# Mutating a minibinder against a DUF1292 protein

The target is the DUF1292 domain-containing protein from Eggerthia catenaformis.

Target sequence: MPKQIQTMTFDNKTYEIIGIFEYEEKEYIALLTNDKKEDVYLFEYYQENNHYELFDIPDDIFDDVAEEFEFIVENQLFD

Starting binder: NLRIVVDEDRNIFRAEVGGEVVEREINLTSSSVSEMERFRDEFLAELRARGFSEENIRVVRAVIESLIAAKARQ

The predicted pose of the binder on its target:
């Protein structure tokens, strides 16, 4: 299971999984992808045992998934 | 559309965009941080050679970096 993302120190740069969340019976993963910690990518996430997949969220539901992500972040609901 | 597959039992890491597939073997359990960093550099270079967009490459890099960070915490 991916870990909740820890904020990196100024001396360490890494790309990390911010967290995994559920929306309408599917799981989604949020990735922090730059040194400024400002660019977040969202993907649909699938895991079965030791097999993991990330793939694009359909365009027609992306905004809804992003709103759920923003709600979770604003309310500090990851782990 | 980008798809990333990590299978720890089969020791594979794969990135797919449309009909382009780059798949390489990596043992995430036994590899050191340094070995994973070399894997990252080689895998991303192959993605660039295959014409993956920079946006897709940034996402794949983020996934590999997360695996490296998890390894470093062990």
């Amino acid at each position: 299971m991916p870990k909740q993302i820890q904020t990196m120190t100024f001396d360490n740069k890494t790309y990390e999984i911010i967290g995994i969340f559920e929306y309408e019976e599917k799981e989604y993963i949020a990735l922090l992808t730059n040194d400024k910690k400002e660019d977040v990518y969202l993907f649909e996430y699938y895991q079965e045992n030791n097999h993991y997949e990330l793939f694009d969220i359909p365009d027609d539901i992306f905004d809804d998934v992003a709103e759920e992500f923003e709600f979770i972040v604003e309310n500090q609901l990851f782990d | 559309n980008l798809r990333i597959v990590v299978d720890e039992d089969r020791n594979i890491f794969r990135a797919e965009v449309g009909g382009e597939v780059v798949e390489r073997e990596i043992n995430l359990t036994s590899s050191s941080v340094s070995e994973m960093e070399r894997f990252r550099d080689e895998f991303l270079a192959e993605l660039r050679a295959r014409g993956f967009s920079e946006e897709n490459i940034r996402v794949v890099r983020a996934v590999i970096e997360s695996l490296i960070a998890a390894k470093a915490r062990q």

All structures and outcomes here come from computed predictions, not from measurements.

## R58E+S66V

This mutant is expected to enhance affinity over the starting binder. On the binder's second helix, S66 hydrogen-bonds to the backbone of target I17. Valine trades that bond for broader contact with target Y15, E16 and I17, plausibly suiting their nonpolar parts. E58 loses arginine's hydrogen bond to target Y41. The contributions cannot be separated, and the pair becomes the reference, the best design so far.

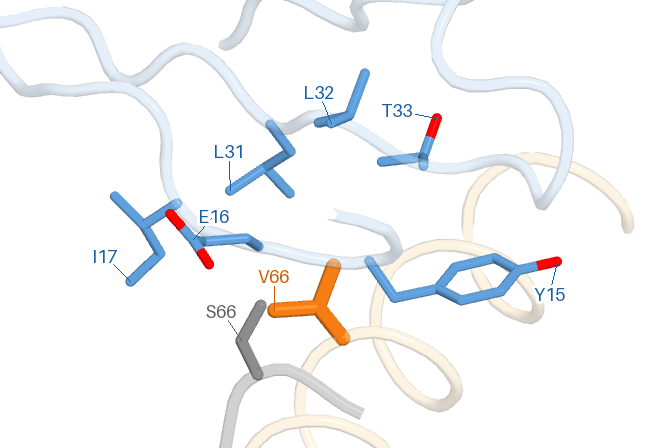
S66V near target Y15, E16 and I17, with the old side chain gray, the new one orange and target residues blue. These views use one predicted model apiece and draw its polar contacts as dashes; only those that persist from model to model count as bonds in the text.

## E8K+R61Y

A large reduction in affinity is expected. In the binder's loop, K8 keeps glutamate's contacts with target N50 and Y52. Helix residue 61, previously just grazing target Y15, now meets it and F10. However, the binder shifts, and its V66 leaves Y15. New contacts need not improve an interface.

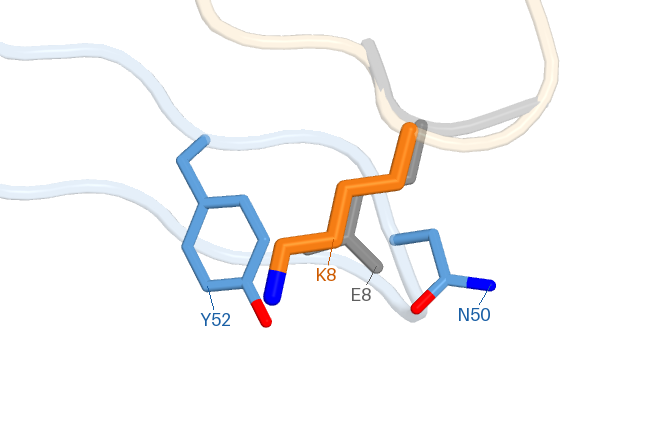
E8K beside target N50 and Y52, with the old binder overlaid on the new pose.

## L2P+R3P

These prolines are expected to reduce affinity sharply, and no reliable complex emerges. In the reference, binder L2 makes backbone hydrogen bonds with target D56, while R3 forms a salt bridge with target E53. Proline lacks both an amide hydrogen and a charge, so it probably undermines these interactions.

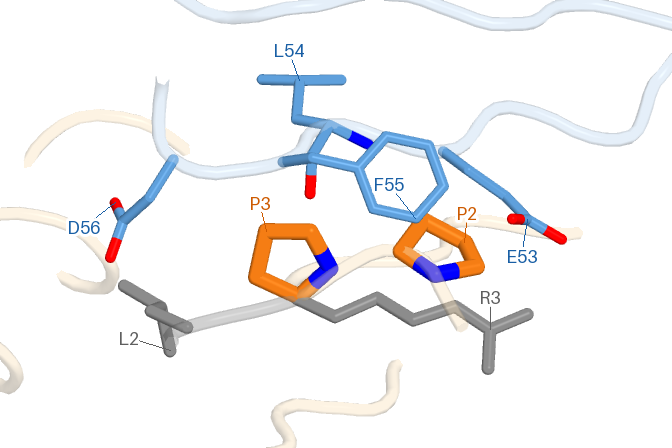
L2P+R3P laid onto the reference pose, near target E53, F55 and D56.

## V63W+E65F

Predicted affinity falls steeply. Binder V63 lightly brushes target L31 and L54, whereas tryptophan reaches I29, Y45 and L54. Position 65 moves from target Y15 to M8. The binder shifts and its V66 loses target Y15 and E16, suggesting that the added bulk displaces the helix.

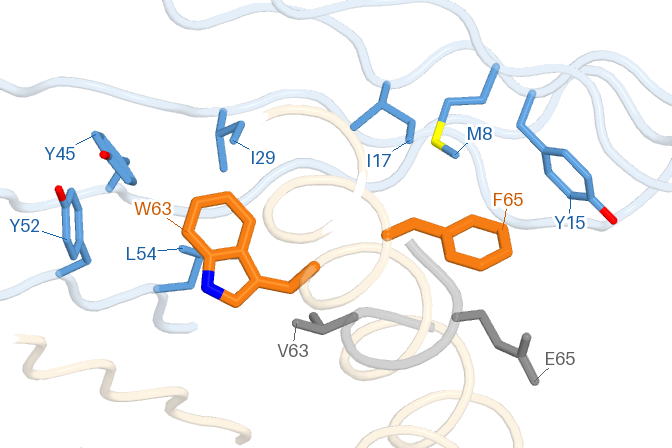
V63W+E65F among target M8, Y15, I29, Y45 and L54.

## V5P+E65D

The mutant is expected to reduce affinity greatly, and its placement is uncertain. Binder V5 rests against target E53, in a strand paired with the target's own. Proline may distort that strand, while the shorter D65 may lose the contact with target Y15.

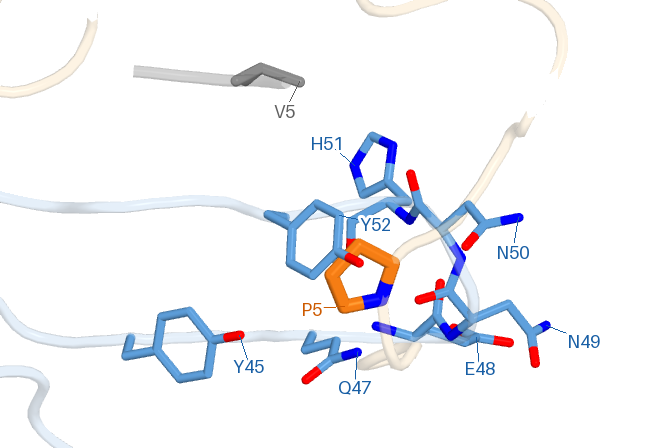
V5P laid onto the reference pose, near target N50, H51 and Y52.

## D7E+A62G

Here too, a large loss of affinity is expected, with no dependable pose. Binder D7 hydrogen-bonds to target H51, and an extra methylene could spoil the geometry. Glycine removes the methyl group with which binder A62 meets target T33 and Y41, and may also loosen the helix.

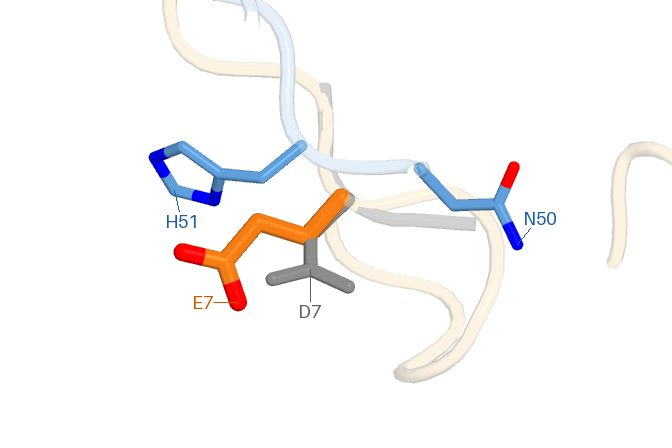
D7E laid onto the reference pose, beside target N50 and H51.

## R3L+I4V

This pair is expected to reduce affinity severely and leaves the binding mode unresolved. Leucine cannot reproduce binder R3's salt bridge with target E53, a likely cost. Binder I4 pairs with target L54 through its backbone, which valine could also do.

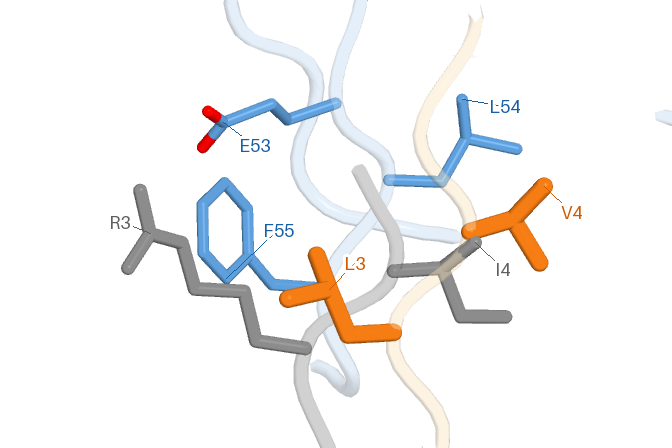
R3L+I4V alongside target E53, L54 and F55.

## E8D+V59F

Expected affinity drops a long way, and the model cannot place the binder reliably. Aspartate shortens the binder side chain lying against target N50 and Y52. Phenylalanine may be too large for the space where binder V59 meets target F43.

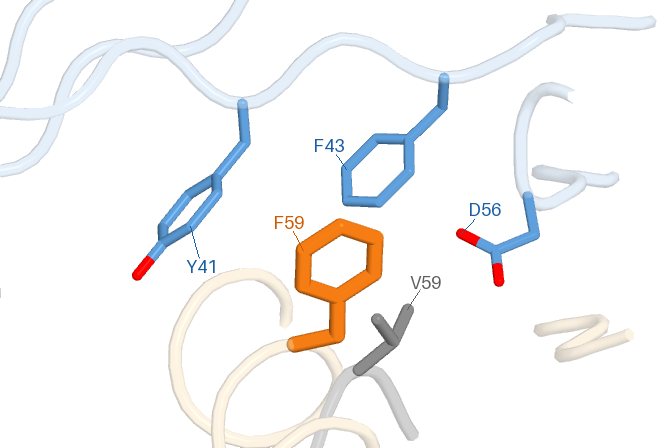
V59F near target Y41, F43 and D56.

## E8A+R73K

These mutations are expected to reduce affinity substantially. Binder A8 keeps the backbone bond to target N50 but no longer reaches Y52. Lysine, despite its charge, loses binder R73's salt bridge to target E16. The pose shifts, taking binder V66 away from target Y15 and E16.

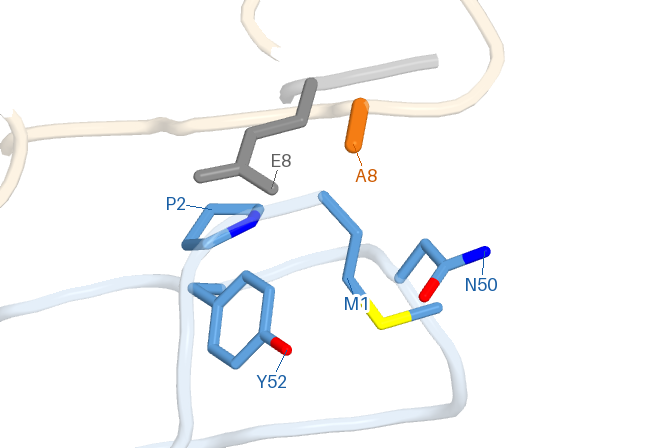
E8A near target N50 and Y52.

## V59N+E65Y

An enhancement in affinity is expected. Binder N59 retains valine's contact with target F43. Position 65 leaves target Y15: its tyrosine lies against T33 and D35 and hydrogen-bonds to the N34 backbone. Binder R61 also gains a salt bridge to target D35, and binder E58 a hydrogen bond to target Y41. Replacing an acid near this acidic loop plausibly helps. Both mutations enter the reference.

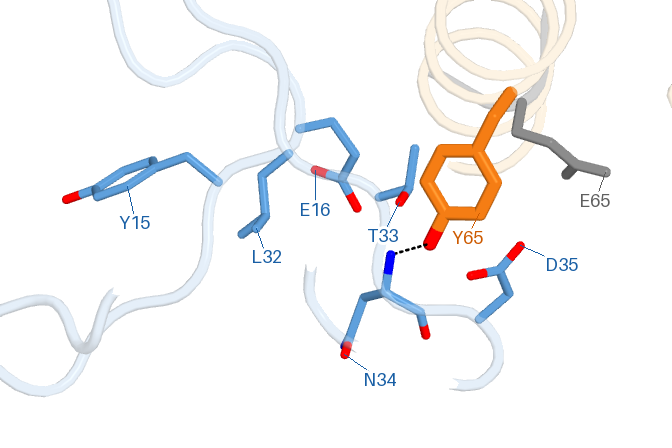
E65Y beside target T33, N34 and D35.

## R3S+V6Y

The predicted result is a major reduction in affinity, without a trustworthy complex. Serine gives up binder R3's salt bridge to target E53 and probably its contact with F55. Tyrosine may crowd target Y52, which binder V6 meets through both backbone bonding and close contact.

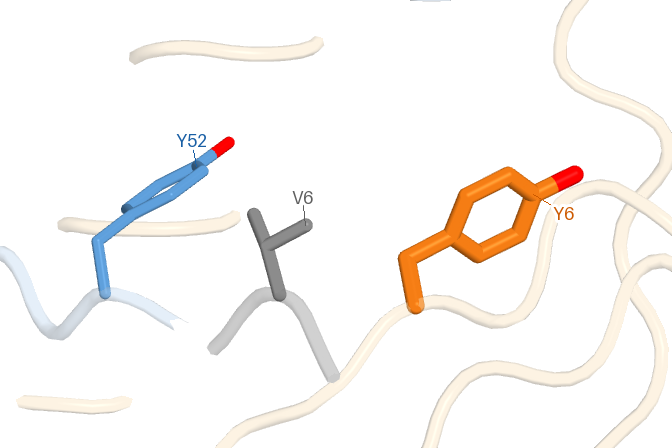
V6Y next to target Y52.

## E8P+Y65I

Affinity is expected to stay about the same, so the reference stands. Binder P8 loses the backbone bond to target N50 but still touches N50 and Y52. Binder I65 keeps contact with target T33 and D35 without bonding to N34. Neither hydrogen bond appears essential.

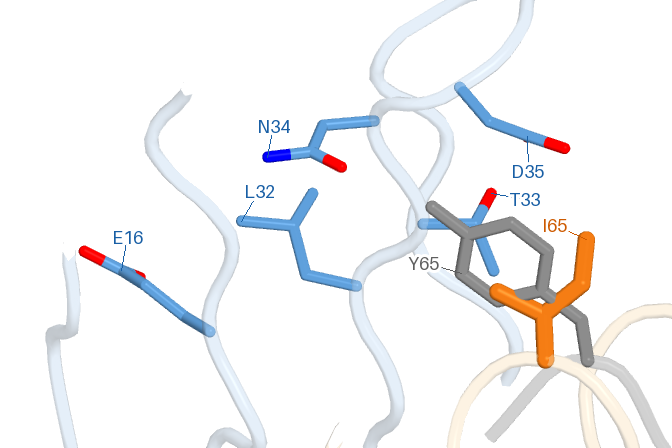
Y65I near target T33, N34 and D35.

## N1Q+A62V

This mutant is expected to enhance affinity. Binder N1 scarcely meets target D56, but the longer glutamine bonds to its backbone and rests against F55. Binder A62 touches only target Y41, whereas valine also reaches L31 and T33, apparently filling a largely nonpolar space. Either could account for the gain, and both join the reference.

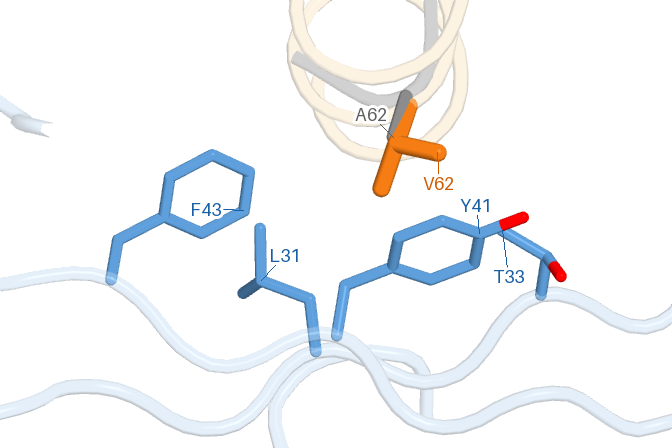
A62V among target L31, T33, Y41 and F43.

## D9Y+V62K

A steep reduction in affinity is expected. Binder Y9 stays against target N50 but loses aspartate's hydrogen bond. Binder K62 keeps only target Y41, losing L31 and T33, so a long, charged side chain seems poorly suited here. Binder strand contacts with target H51 and E53 also thin out.

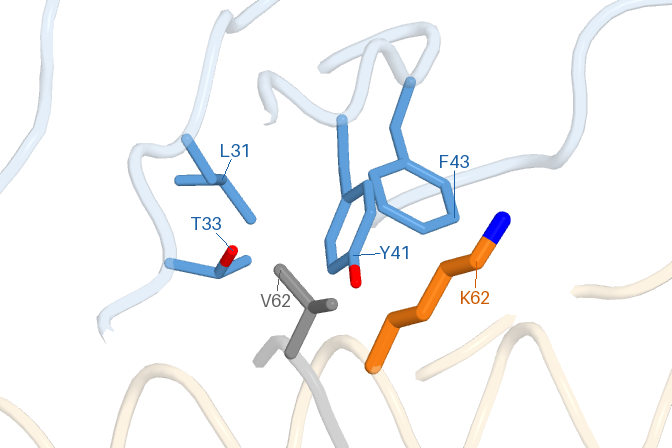
V62K among target L31, T33, Y41 and F43.

## D9L+Y65D

The pair is expected to reduce affinity. Binder L9 gives up the hydrogen bond to target N50 and only grazes it. Binder D65 loses tyrosine's hold on target T33, N34 and D35, perhaps because it is short and repelled by D35.

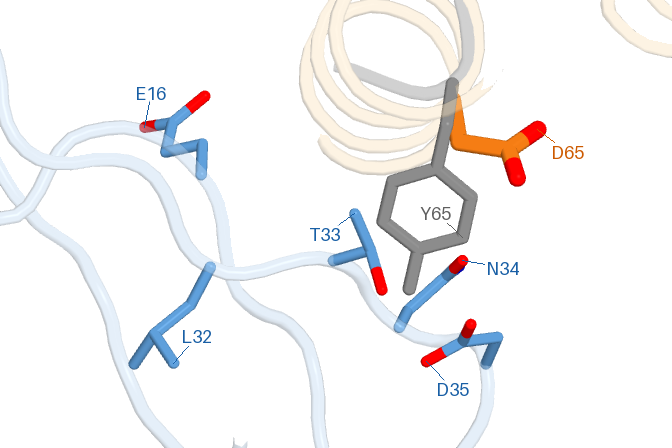
Y65D near target T33, N34 and D35.

## V5K+Y65E

Lower affinity is expected, and the pose shifts. Binder K5 keeps valine's contact with target E53 and adds H51. Binder E65, like aspartate before it, makes no lasting target contact, consistent with an acid being unfavorable beside target D35.

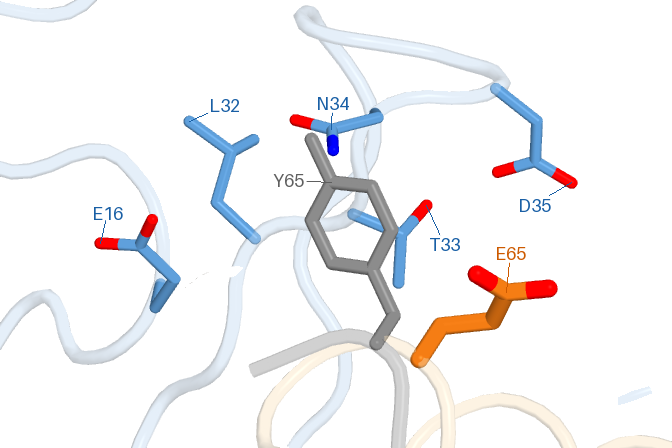
Y65E near target T33, N34 and D35.

## D9L+A70Q

No appreciable change in affinity is expected. Binder L9 again loses the bond to target N50, while Q70 just brushes target I17, where alanine had no stable contact. Unless Q70 compensates, D9L is tolerated, which points to Y65D as the main liability in D9L+Y65D. The reference is unchanged.

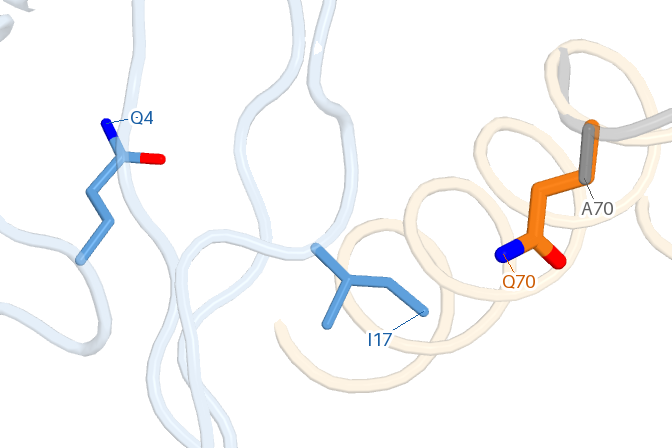
A70Q near target Q4 and I17.

## The final design

The best design carries N1Q+R58E+V59N+A62V+E65Y+S66V. Its modelled interface is confident, and it is expected to enhance affinity greatly over the start.

Final binder: QLRIVVDEDRNIFRAEVGGEVVEREINLTSSSVSEMERFRDEFLAELRARGFSEENIENVRVVIYVLIAAKARQ

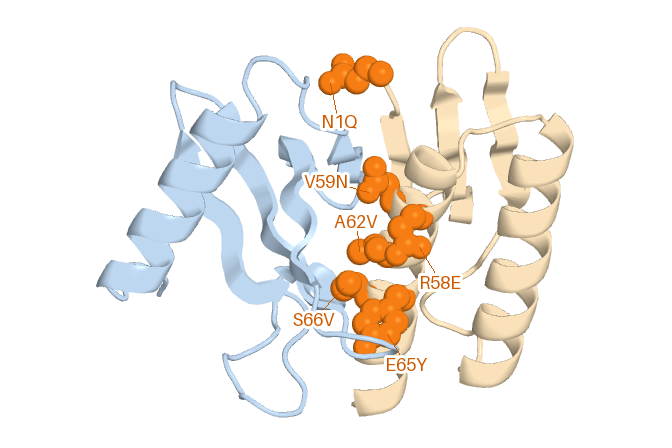
The final complex, with the target pale blue, the binder pale orange and the mutated side chains as orange spheres.

## What the target wants

The predictions favor a binder strand paired with target N50 to D56 through the backbones of positions 2, 4, 6 and 8. They favor keeping binder R3 opposite target E53, D7 at target H51 and a compact V6 at target Y52, with Q1 reaching target F55 and D56. Position 9 appears more permissive.

On the binder's helix, they favor valine at 62 against target L31, T33 and Y41, and at 66 against target E16, I17 and L31. Position 65 suits tyrosine or isoleucine beside target T33 and D35, and position 59 a modest side chain at target F43. Binder R61 and R73 complement target D35 and E16.

Mutants predicted to bind less well caution against proline at binder positions 2, 3 and 5, large aromatics at 6, 59 and 63, glycine or lysine at 62, and acids at 65. Because every mutation came with a partner, these single-position preferences remain inferences.